Researcher: The target is 1,4-dihydroxy-2-naphthoyl-CoA hydrolase from Myxococcota: MRNSTPAFPVGFADPDGAAGPVTIRQGVAWGELDALGHVNHTVYLRWFENARFAWFERVGIAALMRERGGAVGPILARVSCDYRIPVGFPDAILTSVRCVELGRSSLTLRNSVWSEQHQAVVAEGEVVGVMFDYAAKRSTPISEAVRAAIHTLDGAAMHA

The starting minibinder is: SRLREEVAAQLKRMFEGDPTMIILKNGAGAIAEVRQDEDGRVWVRVGDEWKPLDELDDEEFERLERALQ

The two are predicted to dock like this:
Amino acid sequence: MRNSTPAFPVGFADPDGAAGPVTIRQGVAWGELDALGHVNHTVYLRWFENARFAWFERVGIAALMRERGGAVGPILARVSCDYRIPVGFPDAILTSVRCVELGRSSLTLRNSVWSEQHQAVVAEGEVVGVMFDYAAKRSTPISEAVRAAIHTLDGAAMHA
Amino acid sequence: SRLREEVAAQLKRMFEGDPTMIILKNGAGAIAEVRQDEDGRVWVRVGDEWKPLDELDDEEFERLERALQ
């Protein structure tokens, strides 16, 4: 446990000079490789999701979902991933997440994936989520409490 | 205390994707580095050391709390 992991390595930065409020580190599992020895492209979306879950905890979305028994929460409208450098094994990756746009019911999150082996950003992407009321089957505005938390945490990076 | 228990629960929930480490930064730039060991115990970076969350003194805990804000 004394093996410290350094903070943000050189080259791990979004274009605005920050990794965002949440970054997680995960090891690459051998079983995640495809037949060509590279991490399968769908795994990157799982990395995005893991970071997004931690971000939901910070901004109060996860708490809202628990309070409502899952009846209100974000639904995924779009995900994109730009694959820059193939990831292999062994490796560990850092996935960052930050909010870059906040609408009435929608939020746009940007992800960057940094590889320890490559010492570089190897993938980037975006996720658009919409706050959704599953019982009413319609979108619902982001609550003022959650909106305030997002602005406190990510406000410098946002324009909306 | 109740606040310490709430923080511990929050951090543990962030590890449900099974990351080895989470790095948190608030809007003012304060940083917290957090790990979970194989037994589920949460550790926090303090200076050059890792300390169990439940062994932080009050000043160390307040610093963590600010970064989580």

All structures, and all gains or losses in binding, are computed rather than measured.

What happens when the binder's Lys25 changes to Ile?

Modeller: Predicted affinity falls sharply. Lys25, in the binder's first strand, hydrogen-bonds through its backbone to the target's Pro21 backbone and to target Arg58. The variant has no reliable pose. Ile could make the same backbone bonds, so those contacts don't explain the loss. Lys stays.

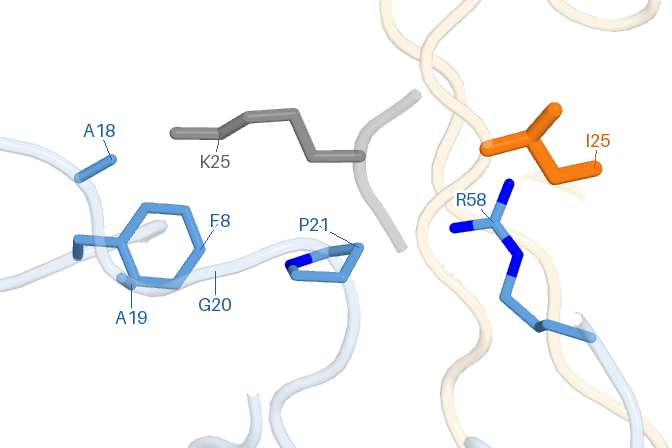
Lys25 to Ile, overlaid on the earlier pose near target Pro21 and Arg58, with the old side chain gray, the new orange and target residues blue. In every panel, a dashed line is a polar contact in that particular model; a bond that most other predictions lack is treated as absent in the text.

Researcher: What about Met21 to Tyr, Glu33 to Asp and Asp37 to Lys?

Modeller: That comes out far behind in the prediction and is dropped. Met21, in the first strand, rests against target Thr5 and pairs backbones with target Arg25, while the other two, in the second strand, make no lasting contact. The variant's placement is uncertain, and no single mutation can be blamed.

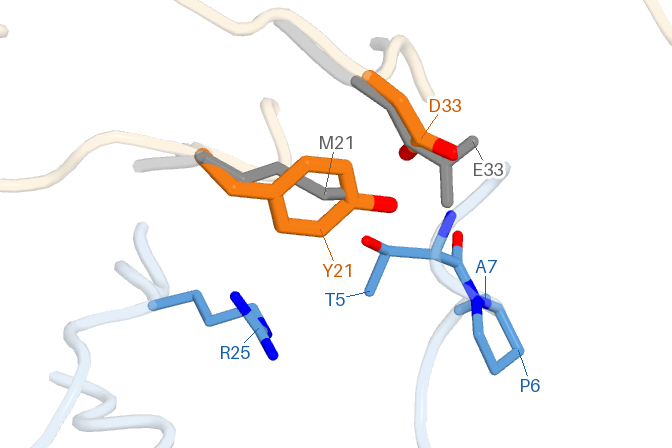
Met21 to Tyr and Glu33 to Asp, overlaid on the earlier pose near target Thr5 and Arg25.

Researcher: And Met21 to Glu with Gly27 to Pro?

Modeller: Predicted affinity rises, and this becomes the working design. Glu21 loses target Thr5 but keeps the backbone bond to target Arg25, whose positive charge may suit it. In a binder loop, Gly27 only grazes target Thr152 and Leu153, whereas Pro27 settles against Leu153. Proline adds nonpolar surface and rigidity, but either mutation could account for the gain.

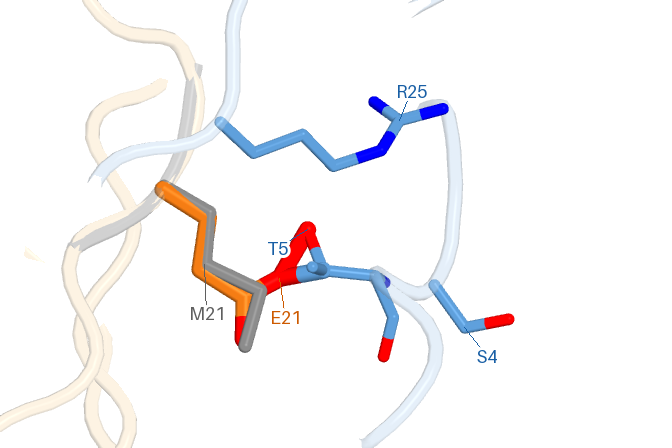
Met21 to Glu beside target Ser4, Thr5 and Arg25.

Researcher: How do Gly17 to Ser, Glu21 to Ile and Arg35 to Trp fare?

Modeller: They make a much poorer predicted binder than the working design, which stands. Loop residue 17 still hydrogen-bonds to target Asn50, and Ile21 keeps the backbone pairing while leaning on target Arg25. But Trp35, in the second strand, loses arginine's hydrogen bond and packing with target Thr5, and binder Lys25 loses its bond to target Arg58. Those losses may contribute.

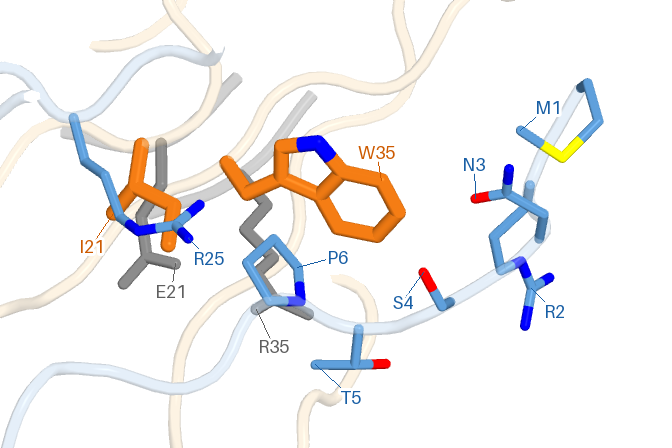
Glu21 to Ile and Arg35 to Trp near target Thr5 and Arg25.

Researcher: What does Phe15 to Met do?

Modeller: It is predicted to be beneficial and is kept. Neither side chain at this loop position holds a target contact, so the effect is probably indirect. Binder Glu21 now lies against target Arg25 and binder Ile22 against target Val22, although binder Thr20 loses a hydrogen bond to Arg25's backbone. Flexible methionine may let the nearby strand settle differently.

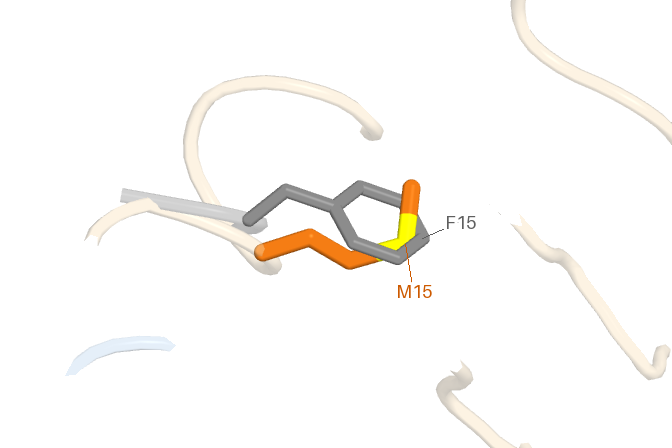
Phe15 to Met, with no target residue close enough to draw.

Researcher: And Ile23 to Val?

Modeller: Predicted affinity is far lower, so Ile stays. Ile23, in the first strand, touches target Phe8 and Thr23 and pairs backbones with Thr23. With Val the binder docks differently, with that residue meeting target Arg78 and bonding to the backbones of Val79 and Cys81. The shorter side chain may fill the original site too poorly to hold the strand there.

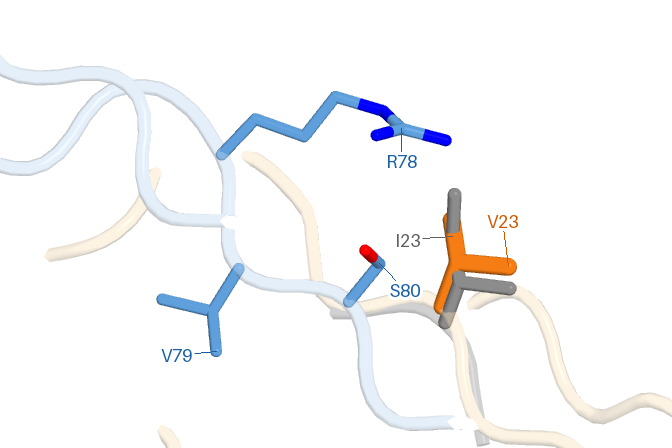
Ile23 to Val near target Arg78, Val79 and Ser80, with the old binder overlaid on the new pose.

Researcher: What about Gln10 to Tyr, Glu16 to Pro and Asp18 to Asn?

Modeller: This trial comes out ahead in the prediction, and all three join the working design. Tyr10, in the first helix, lies against target Glu57 as Gln does, but offers a broader face. In the following loop, Pro16 gains contact with target Asn50, while residue 18 still has no stable partner. The pose shifts, bringing binder Pro27 against target Thr152 and taking binder Met14 off target Arg58. Added packing or a stiffer, less acidic loop could help, but the contributions can't be separated.

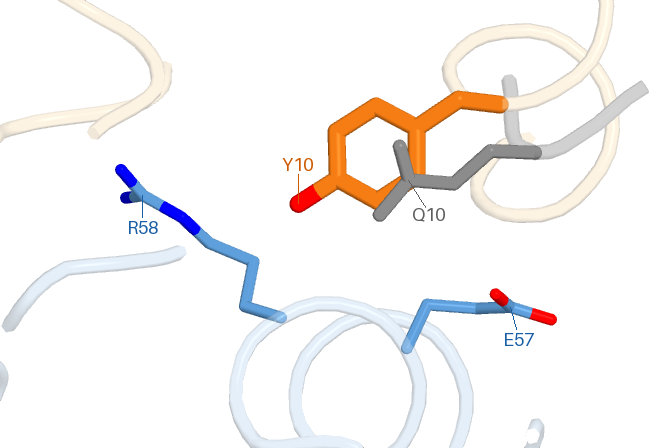
Gln10 to Tyr beside target Glu57 and Arg58.

Researcher: How does Met14 to Ile compare?

Modeller: It is a poorer predicted binder, and Met stays. From the first helix, both residues touch target Ala54 and Glu57, and Ile also reaches Arg58, so the contacts don't explain the drop. Isoleucine branches near the backbone, which may suit the helix less well.

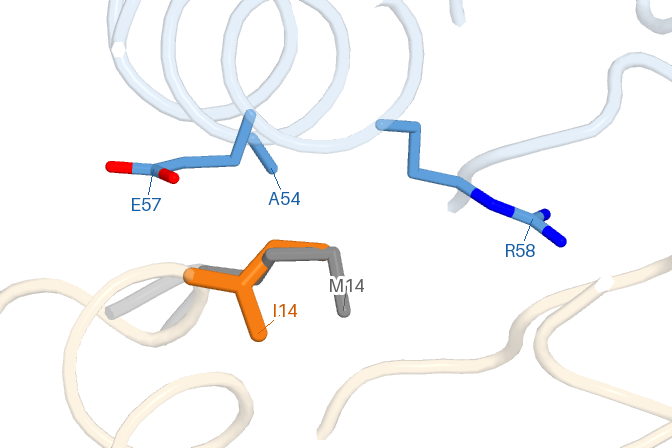
Met14 to Ile against target Ala54, Glu57 and Arg58.

Researcher: And Asn26 to Phe, Arg45 to Leu and Asp48 to Leu?

Modeller: Together they are predicted to be strongly deleterious, and none is kept. Asn26, ending the first strand, only brushes target Arg58, and neither Arg45 in the third strand nor Asp48 in a loop has a regular target partner. No dependable pose emerges. Replacing polar residues with greasy ones might disturb the binder itself.

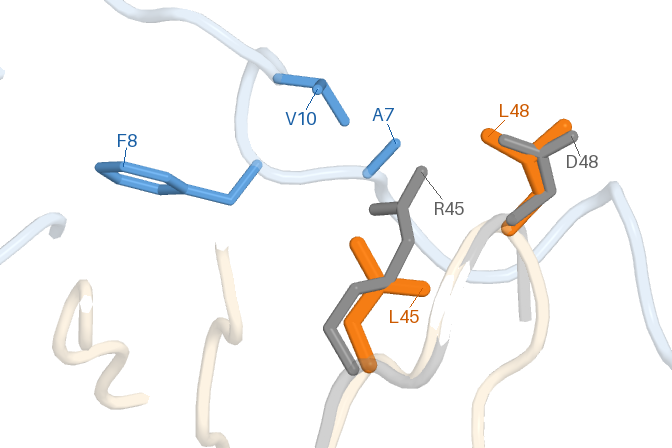
Asp48 to Leu and Arg45 to Leu, overlaid on the earlier pose near target Ala7, Phe8 and Val10.

Researcher: What comes of Thr20 to Ser, Ile23 to Leu and Glu49 to Arg?

Modeller: Predicted affinity falls, so the working design stands. Residue 20 remains marginal at the start of the first strand, Leu23 keeps the contacts with target Phe8 and Thr23, and Arg49 in the fourth strand just reaches target Asn3. Contacts even appear elsewhere, including a salt bridge from binder Glu21 to target Arg25, leaving the decline unexplained.

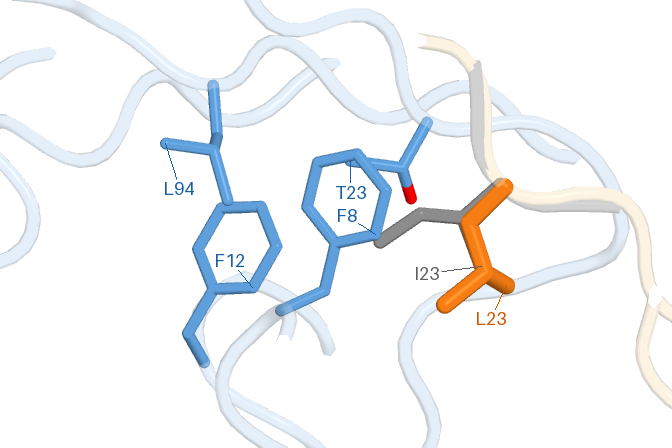
Ile23 to Leu among target Phe8, Phe12, Thr23 and Leu94.

Researcher: What about Met14 to Ile with Pro27 to Gly?

Modeller: The pair comes out behind in the prediction and is dropped. Ile14 still meets target Ala54 and Glu57, but Gly27, lacking proline's ring, only skims target Thr152 and Leu153. Since Ile14 alone is also unfavorable, this doesn't establish proline's contribution.

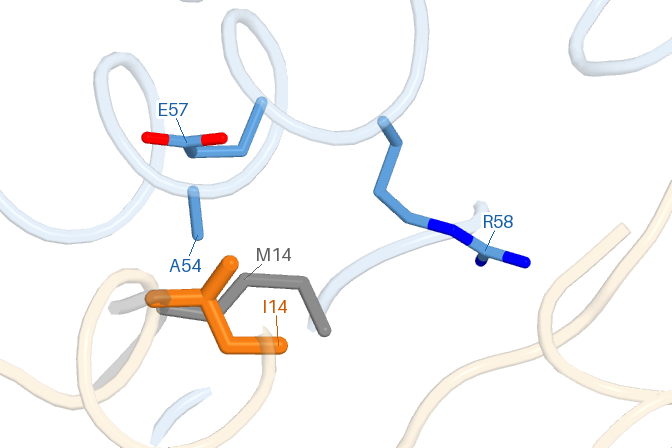
Met14 to Ile near target Ala54, Glu57 and Arg58.

Researcher: And Arg13 to Met, Arg35 to Gln and Leu68 to Phe?

Modeller: Predicted affinity is much lower, and none carries forward. Arg13, in the first helix, forms a salt bridge with target Glu57, despite lying against positively charged target Arg66. Leu68, in the second helix, bonds through its backbone to target Arg58, while binder Arg35 now has no persistent contact. Met cannot form the bridge, a plausible cost, though the variant can't be placed reliably.

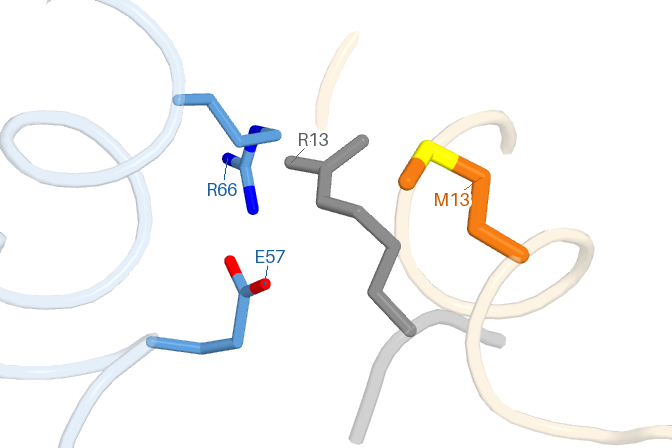
Arg13 to Met, overlaid on the earlier pose beside target Glu57 and Arg66.

Researcher: How about Met14 to Asn, Thr20 to Asp and Asp48 to Glu?

Modeller: This is a far poorer predicted binder and is set aside. Its pose is unresolved. In the working design, Thr20 hardly reaches the target and Asp48 has no settled contact. Short, polar Asn may fail to replace Met14 against target Ala54 and Glu57, but that mutation isn't isolated.

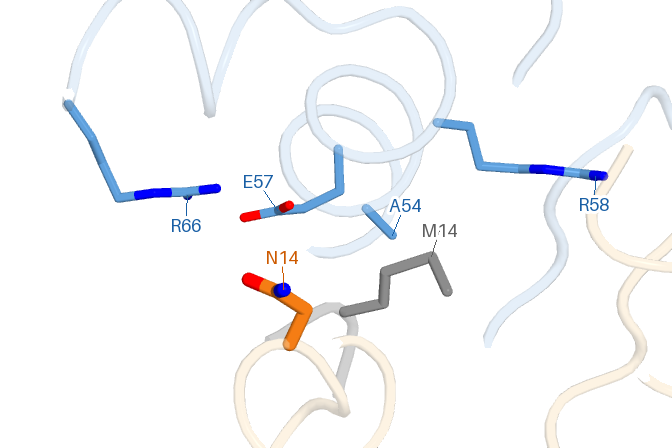
Met14 to Asn, overlaid on the earlier pose near target Ala54 and Glu57.

Researcher: What do Arg13 to Asn, Glu21 to Gly and Lys25 to Asp do?

Modeller: Predicted affinity falls steeply, so all are discarded. No trustworthy pose remains. Asn cannot make the salt bridge to target Glu57, Gly may loosen the strand pairing at target Arg25, and Asp reverses a charge beside target Pro21. Any of these could matter.

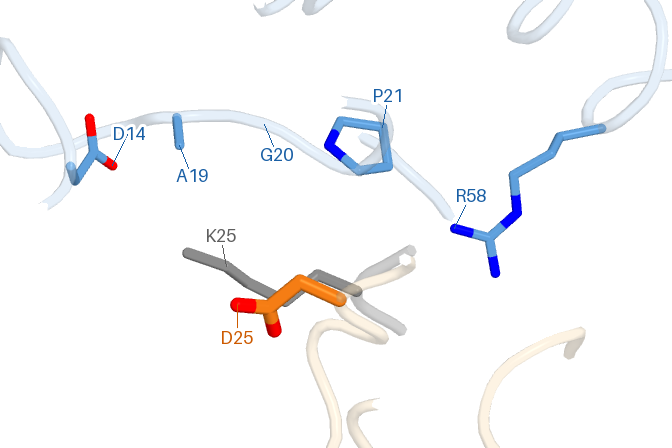
Lys25 to Asp, overlaid on the earlier pose near target Asp14, Pro21 and Arg58.

Researcher: And Met14 to Trp, Ile22 to Thr and Arg45 to Trp?

Modeller: The combination is predicted to be highly deleterious and isn't adopted. It has no clear docking position. Trp14 may be too bulky beside target Ala54, and Thr22 puts a hydroxyl where Ile meets nonpolar target Val22 and Ile24. An indirect effect of Trp45 is also possible.

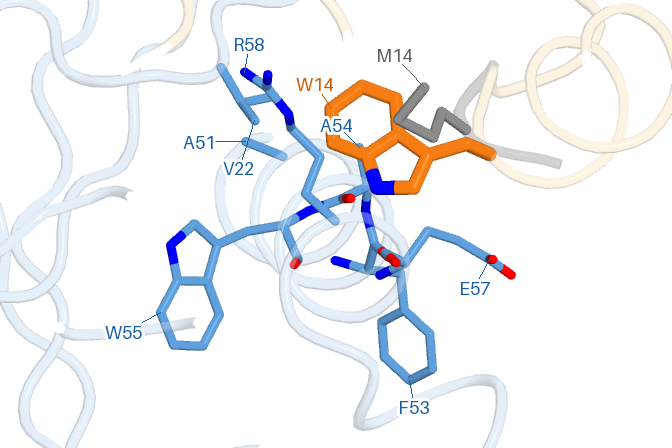
Met14 to Trp, overlaid on the earlier pose near target Ala54, Glu57 and Arg58.

Researcher: What about Glu21 to Tyr with Leu24 to Phe?

Modeller: That comes out far behind in the prediction, and neither is kept. Tyr21 retains its contacts with target Arg25 and adds target Thr5. Along the same strand, Leu24 touches target Val22 and Arg58, whereas Phe keeps only Arg58. The ring may fit poorly, or losing Glu21's charge may matter.

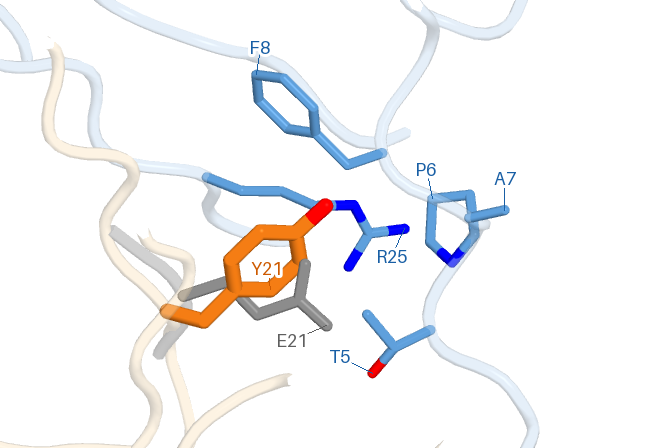
Glu21 to Tyr beside target Thr5 and Arg25.

Researcher: Which design is best overall?

Modeller: The one carrying Gln10 to Tyr, Phe15 to Met, Glu16 to Pro, Asp18 to Asn, Met21 to Glu and Gly27 to Pro. It is a far better predicted binder than the start, with a confidently modelled interface.

Its sequence is: SRLREEVAAYLKRMMPGNPTEIILKNPAGAIAEVRQDEDGRVWVRVGDEWKPLDELDDEEFERLERALQ

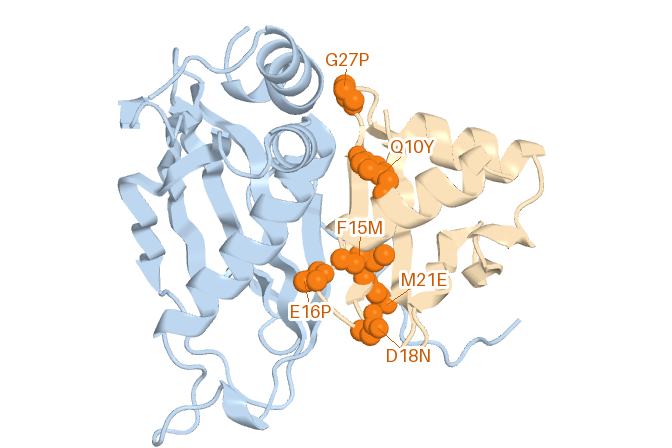
The whole final complex, with the target pale blue, the binder pale orange and side chains that differ from the start as orange spheres.

Researcher: What does this target want from a binder?

Modeller: The predictions favor a strand whose residues 21, 23 and 25 pair backbones with target Arg25, Thr23 and Pro21. Along it, aliphatic Ile22, Ile23 and Leu24 cover target Val22, Ile24 and Phe8, flanked by the binder's charged Glu21 and Lys25.

They also favor a helix presenting aromatic Tyr10, positive Arg13 and unbranched, nonpolar Met14 to the target's Ala54 and Glu57 patch. Loop prolines at 16 and 27 meet target Asn50 and the Thr152 and Leu153 pair, respectively, while the backbones of binder Ala67 and Leu68 bond to target Arg58.

Single mutations support Met14, Met15, Ile23 and Lys25 in the binder, and argue against Ile14, Val23 and Ile25. Grouped mutations suggest, less firmly, avoiding an uncharged residue at 13, a polar one at 22 and aromatic rings at 14, 21 or 24. Extra contacts alone do not ensure higher predicted affinity.